Minibinder variants against a Thermococcaceae HEPN domain-containing protein

Target, the HEPN domain-containing protein: MNADEIRALLRKAEERLAASRELFERGHYAFAISSAYYVMFYCARALLLSKGITPKSHAGVHAQLGKEFVKTGEMPARLYTGYSKALNMRHTADYDAFVEYTERDAREVLRYAEEFLAFTKSYLEGKNDAD

Starting minibinder: DDEDDESGSDGITIKDLELFAKGIKFVIELLKEQIKKSSSKEDIEYNKRPIKELKKPARQFERPARRLQ

Backbone model:
Amino acid sequence: MNADEIRALLRKAEERLAASRELFERGHYAFAISSAYYVMFYCARALLLSKGITPKSHAGVHAQLGKEFVKTGEMPARLYTGYSKALNMRHTADYDAFVEYTERDAREVLRYAEEFLAFTKSYLEGKNDAD
Amino acid sequence: DDEDDESGSDGITIKDLELFAKGIKFVIELLKEQIKKSSSKEDIEYNKRPIKELKKPARQFERPARRLQ
Repeated sequence: MNADEIRALLRKAEERLAASRELFERGHYAFAISSAYYVMFYCARALLLSKGITPKSHAGVHAQLGKEFVKTGEMPARLYTGYSKALNMRHTADYDAFVEYTERDAREVLRYAEEFLAFTKSYLEGKNDAD
Repeated sequence: DDEDDESGSDGITIKDLELFAKGIKFVIELLKEQIKKSSSKEDIEYNKRPIKELKKPARQFERPARRLQ
């Protein structure tokens, strides 16, 4: 029941999606992937917060999402896959100065981020029947 | 994990990588269990694909973070 914070997290996700699209259009694929990862990260935080769960780390958010949304069947495993792939790609880029991502890599992660955000909004709207 | 905030939020520790791998493995096991319960080819394929896609990130997070070249 943290509606204001959930809305703020969704706003941050929307801003990151817009940034990811702009970076993608400019050919900045690693940055586009990083921004797309954050779309899914903020969405995951909003989903967990809707259940009263506030992990303190990226690892905590990732683990709890699997436990609280994938295990329950509420989230398709495909979205968790995309989130995990984006996290891995972001980590690899920070770790390996020579890794370069292609347009195809960035397009795939951006698509996951778009689907993840759409799922998150639909889930949270279904939970908030404010009629 | 509060203790890790001061050690450098900028860095990824071996503990962080282990937690990522553990979370992915948890989901892989869930999907394997769903496959055991499935009676339809479509449901089995639906769960096999995420398992296939999750194996690589799980392995990469499991490797020690020490990259010596």

All structures and binding outcomes here are computed predictions, not measurements.

Round 1 tests I24D. In the binder's first helix, I24 rests against target H62 and S84. Following I24D, predicted binding is reduced, and the starting design remains the parent sequence. The variant cannot be placed reliably on the target, possibly because aspartate must shed water to enter a site that suits a nonpolar side chain.

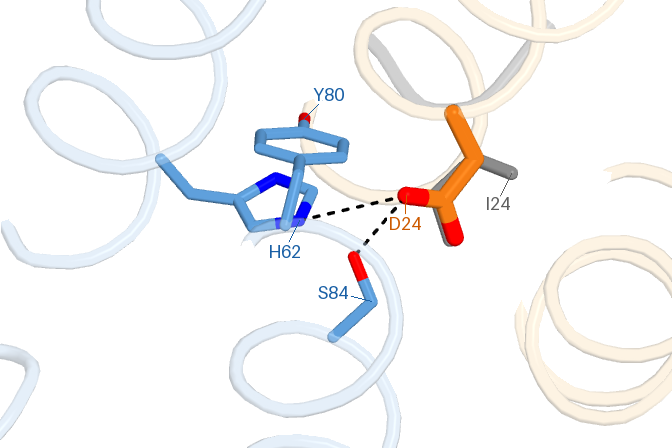
Binder I24D with target H62, Y80 and S84, showing the old side chain in gray, the new one in orange and target residues in blue. Here and below, any dashes link polar atoms that lie close in one sampled model; the text goes by what most predictions agree on, which may be fewer bonds.

Round 2 combines L30K and R66Q. Binder L30, in the first helix, lies against target V70 and K71, while loop residue R66 has no stable contact. Grafting both onto the parent sequence loosens its predicted grip, so they are dropped. No dependable binding pose emerges. Lysine may sacrifice hydrophobic packing and repel target K71, but the two mutations are not tested separately.

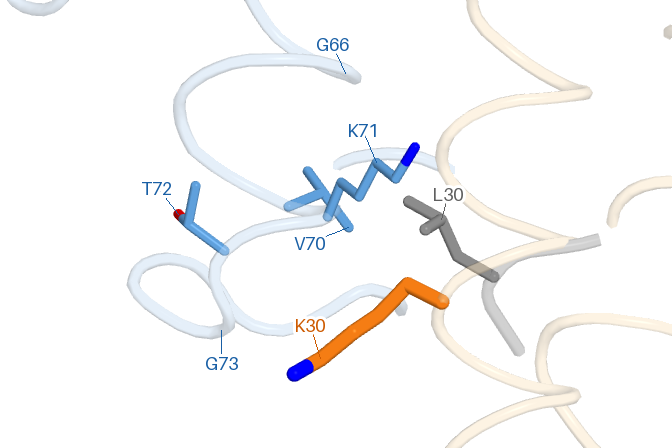
Binder L30K with target G66, V70 and K71.

Round 3 pairs D2E with F61V. Binder D2 sits in the N-terminal loop with no lasting contact, and F61, in the second helix, meets target L87, N88 and H91. The variant is predicted to bind worse and is set aside. Its placement is uncertain. Valine may be too short to cover the patch under the phenylalanine ring, although D2E could also contribute.

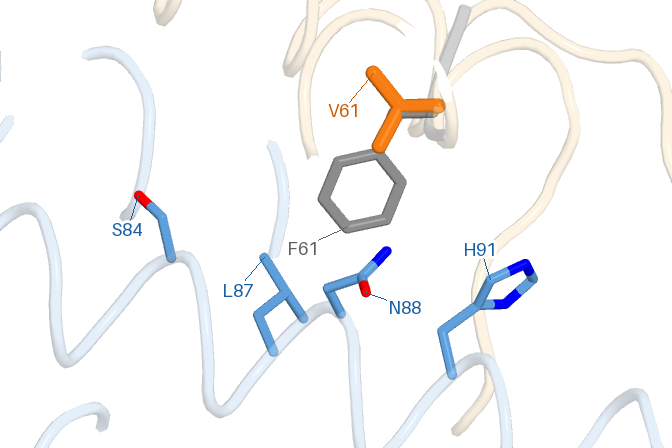
Binder F61V laid onto the earlier design's pose, with target L87, N88 and H91.

Round 4 tests R66H in the binder's C-terminal loop, where arginine has no regular partner on the target. Scoring R66H suggests essentially unchanged predicted binding, and the parent sequence stays. Histidine finds no partner either, which may explain the tolerance. The pose shifts and binder D10 gains a hydrogen bond to target Y38, with no evident net benefit.

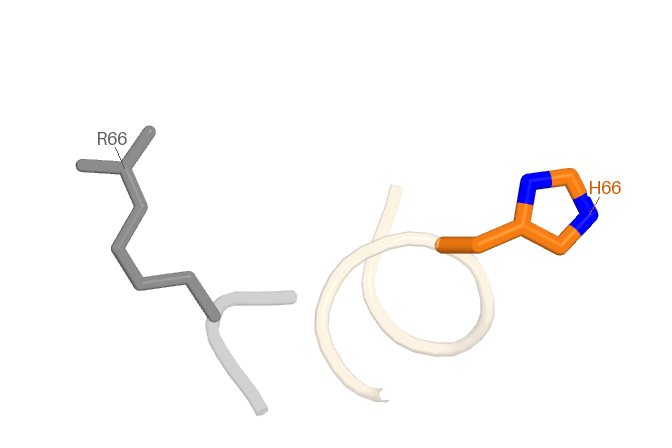
Binder R66H, with the old binder laid onto the new pose and no target residue near enough to draw.

Round 5 tests G23R. Binder G23, in the first helix, only grazes target H62 and Y80. My read of the prediction is a probable loss in affinity, so glycine stays. The variant has no reliable pose. The helix may approach the target too closely here to accommodate a long, charged side chain.

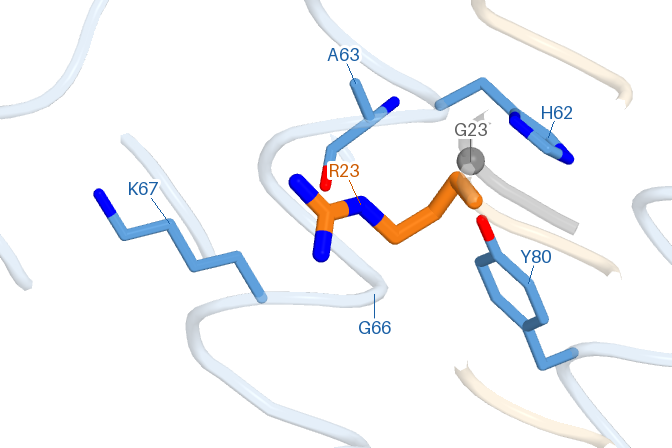
Binder G23R with target H62, A63, G66, K67 and Y80.

Round 6 tests F20I. In the binder's first helix, F20 touches target H58, A59, H62 and L87. The mutant is classified as affinity-enhancing in the prediction and becomes the parent sequence. Isoleucine gives up target H58 but keeps the rest, while binder L19 gains contact with target A63 and binder P57 with target K85. A smaller hydrophobic side chain may let both helices settle more closely.

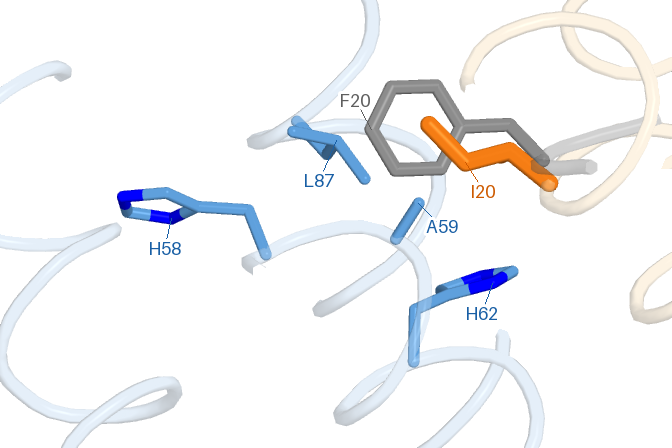
Binder F20I with target H58, A59, H62 and L87.

Round 7 tests P50N. Binder P50, in the second helix, rests on target A77. Following P50N, predicted binding is enhanced, and the mutation is carried forward. Asparagine keeps that contact and adds a hydrogen bond to target T81. Binder Y46 also now lies against target R78 and hydrogen-bonds to its backbone. The gain may come from these contacts, from replacing a proline that strains the helix, or from both.

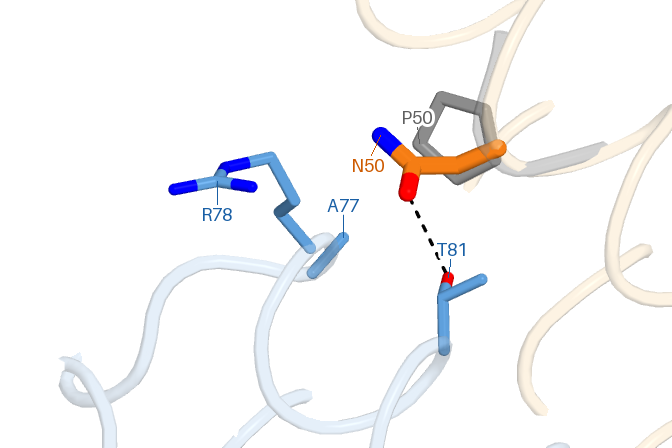
Binder P50N with target A77, R78 and T81.

Round 8 combines D10P and L17F. Binder D10, in the N-terminal loop, has no persistent contact, and L17, in the first helix, touches target H91. Grafting the pair onto the parent sequence greatly loosens its modelled grip, and neither is kept. Binder P10 just brushes target Y95, and F17 still meets target H91, so the contacts do not explain the loss. A stiffened loop or a crowded aromatic ring are both possibilities.

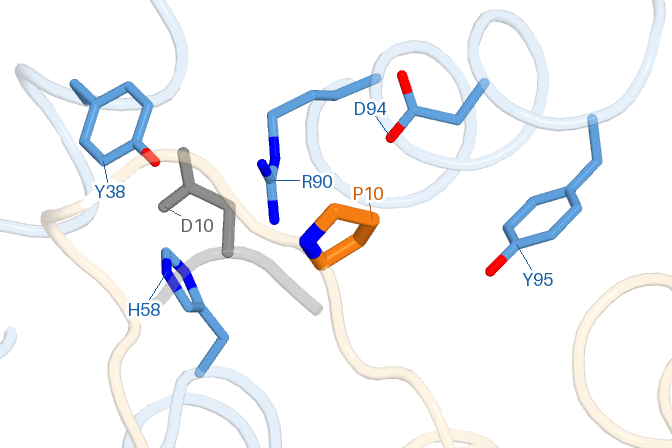
Binder D10P with target Y38, H58, R90, D94 and Y95.

Round 9 tests F61S, replacing the binder ring that covers target L87, N88 and H91. The variant is expected to bind far worse and is discarded. Serine holds no stable contact, the pose shifts, and target N88 loses both its packing with binder P57 and its hydrogen bond with binder Q60. Consistent with round 3, a large hydrophobic side chain seems to anchor this end of the second helix.

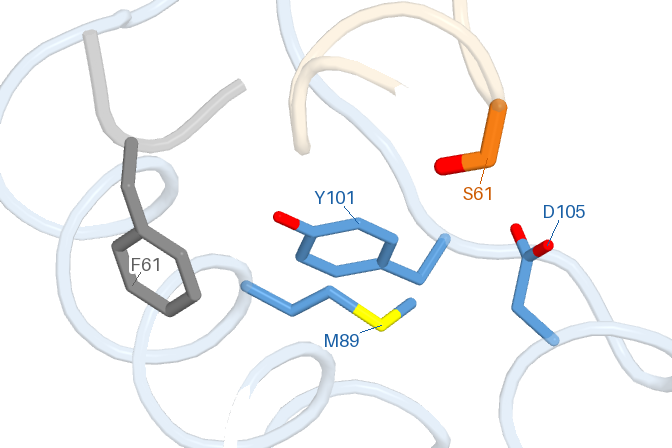
Binder F61S, with the old binder laid onto the new pose, beside target M89, Y101 and D105.

Round 10 pairs I12N with L17M. Binder I12, in the loop, and L17, in the first helix, both touch target H91. Scoring the pair suggests about the same predicted binding, so the parent sequence stands. Methionine keeps its contact, asparagine does not, and binder Q60 loses its hydrogen bond to target N88. Those lost contacts may matter little, or the mutations may offset each other.

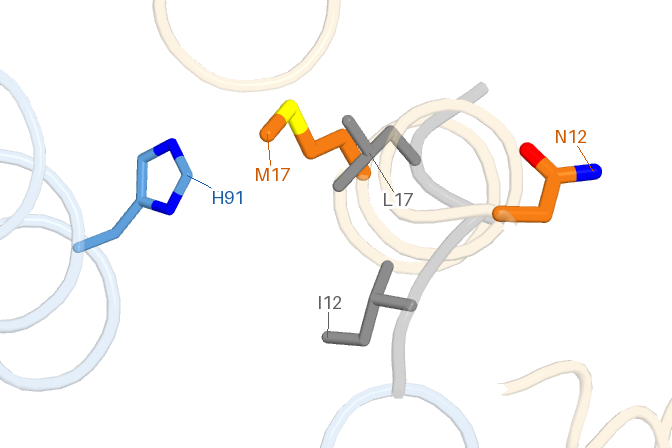
Binder I12N and L17M, with the old binder laid onto the new pose, beside target H91.

Round 11 tests D10L, at a binder loop position with no steady partner in the parent sequence. I read the prediction as probably no real difference in affinity, and aspartate stays. Leucine lies against target H58 and R90, its backbone hydrogen-bonds to target D94, and binder D4 gains a hydrogen bond to target H58. The cost of ordering a flexible loop may cancel the value of these additions.

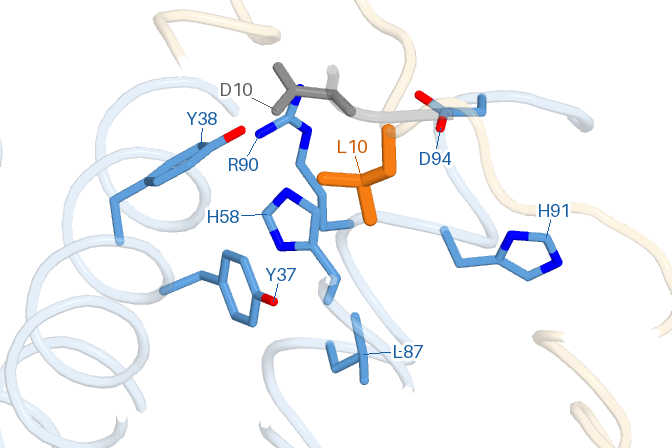
Binder D10L with target H58, R90 and D94.

Round 12 tests Q34R in the binder's first helix, where glutamine makes no lasting contact. The computed classification is strongly affinity-reducing, and the parent sequence is unchanged. Arginine hydrogen-bonds to the backbone of target K71 and T72, but the pose shifts. Binder L30 loses its packing with target V70, as does binder Y46 with target R78. The new bonds appear to come at the expense of the existing fit.

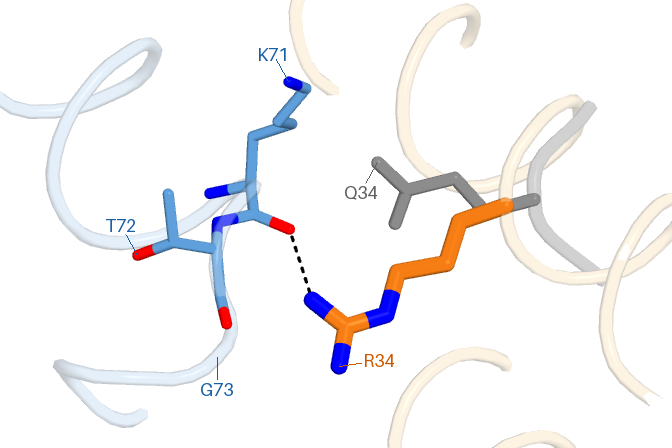
Binder Q34R, with the old binder laid onto the new pose, beside target K71, T72 and G73.

Round 13 tests L54I. Binder L54, in the second helix, sits against target T81. Following L54I, predicted binding is sharply reduced, so leucine stays. There is no trustworthy pose to inspect. The two side chains are the same size, but isoleucine branches nearer the backbone, which may spoil a close fit against the target or between the binder's helices.

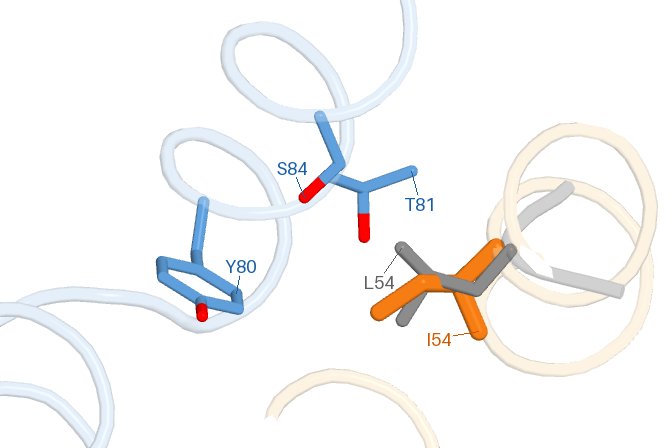
Binder L54I with target Y80, T81 and S84.

Round 14 tests I24H, at the binder position facing target H62 and S84. Grafting I24H onto the parent sequence loosens its predicted grip severely, and it is dropped. As with aspartate, no convincing pose results. Both replacements are polar and differ from isoleucine in shape, suggesting that this site prefers an aliphatic side chain despite its polar neighbours on the target.

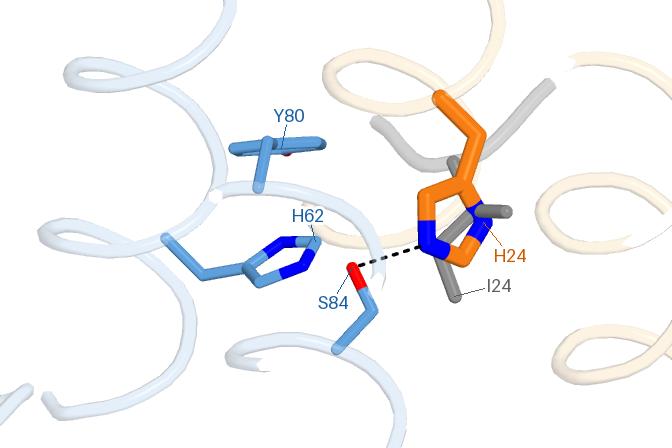
Binder I24H with target H62, Y80 and S84.

Round 15 combines I12F and Q60N. Binder I12 touches target H91 from the loop, while Q60, in the second helix, packs against and hydrogen-bonds to target N88. The variant is predicted to bind better and becomes the parent sequence. Binder F12 spans target H58, L87 and H91, N60 preserves both interactions with target N88, and binder I20 loses contact with target H62. Broader coverage by the ring is a plausible reason, but the shorter amide could also help, and neither mutation is isolated.

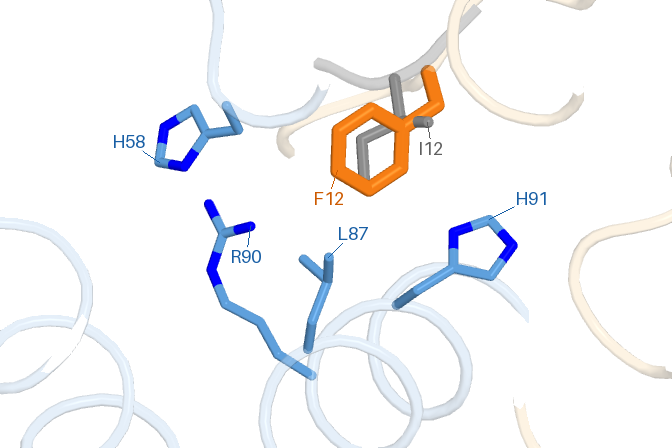
Binder I12F with target H58, L87, R90 and H91.

Round 16 tests Q34R on the parent sequence that now includes F12 and N60. Binder Q34 still has no stable contact. My read of this prediction is a probable gain in affinity, and the mutation is kept. Arginine now hydrogen-bonds to the backbone of target V70, while binder L30 and Y46 retain their packing. The contrast with round 12 suggests that arginine helps when it can reach the target without displacing the binder. The contacts do not show why the changed background allows this.

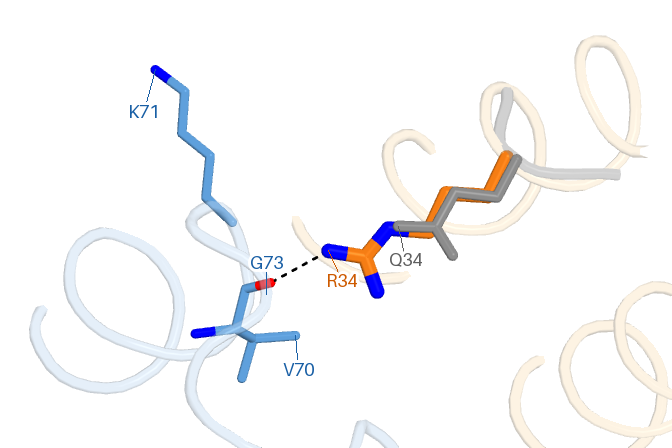
Binder Q34R with target V70, K71 and G73.

The best design carries I12F, F20I, Q34R, P50N and Q60N. It is predicted to bind far better than the starting design, and its interface is modelled with confidence.

Final sequence: DDEDDESGSDGFTIKDLELIAKGIKFVIELLKERIKKSSSKEDIEYNKRNIKELKKPARNFERPARRLQ

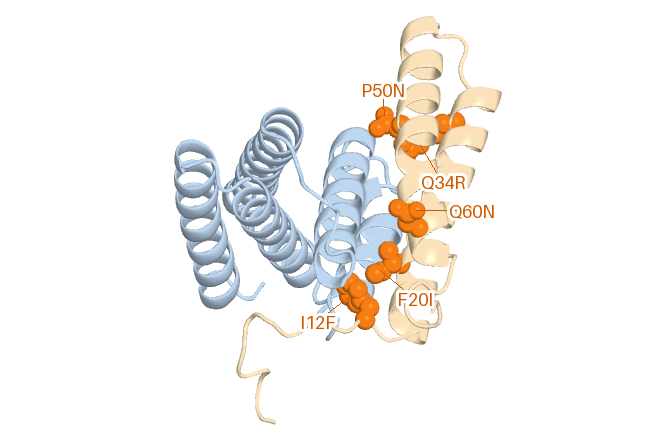
The whole final complex, with the target in pale blue, the binder in pale orange and side chains that differ from the start as orange spheres.

Against this target, the predictions favor two helices with closely fitted hydrophobic side chains. On the first, they favor isoleucine over phenylalanine at binder position 20, against target A59 and L87, and isoleucine at 24, against target H62 and S84, with glycine preferred to arginine at 23. Binder L30 covers target V70 and K71, and binder L19, F26, V27 and L31 extend this face but are not varied. On the second helix, the predictions favor leucine at 54, against target T81, and a large ring at 61, over target L87, N88 and H91.

Around that core, they favor hydrogen bonds that preserve the pose: binder N50 to target T81 and, in the final background, binder R34 to the backbone of target V70. Binder F12, over target H58, L87 and H91, and binder N60, at target N88, are favored as a pair. The predictions argue against polar residues at binder position 24, a bulky charged one at 23, proline at 50, isoleucine at 54 and small side chains at 61. L30K, D10P and L17F are suspect, though tested only in pairs. Added contacts alone do not ensure better predicted binding, particularly when they come from a loose loop or displace existing packing.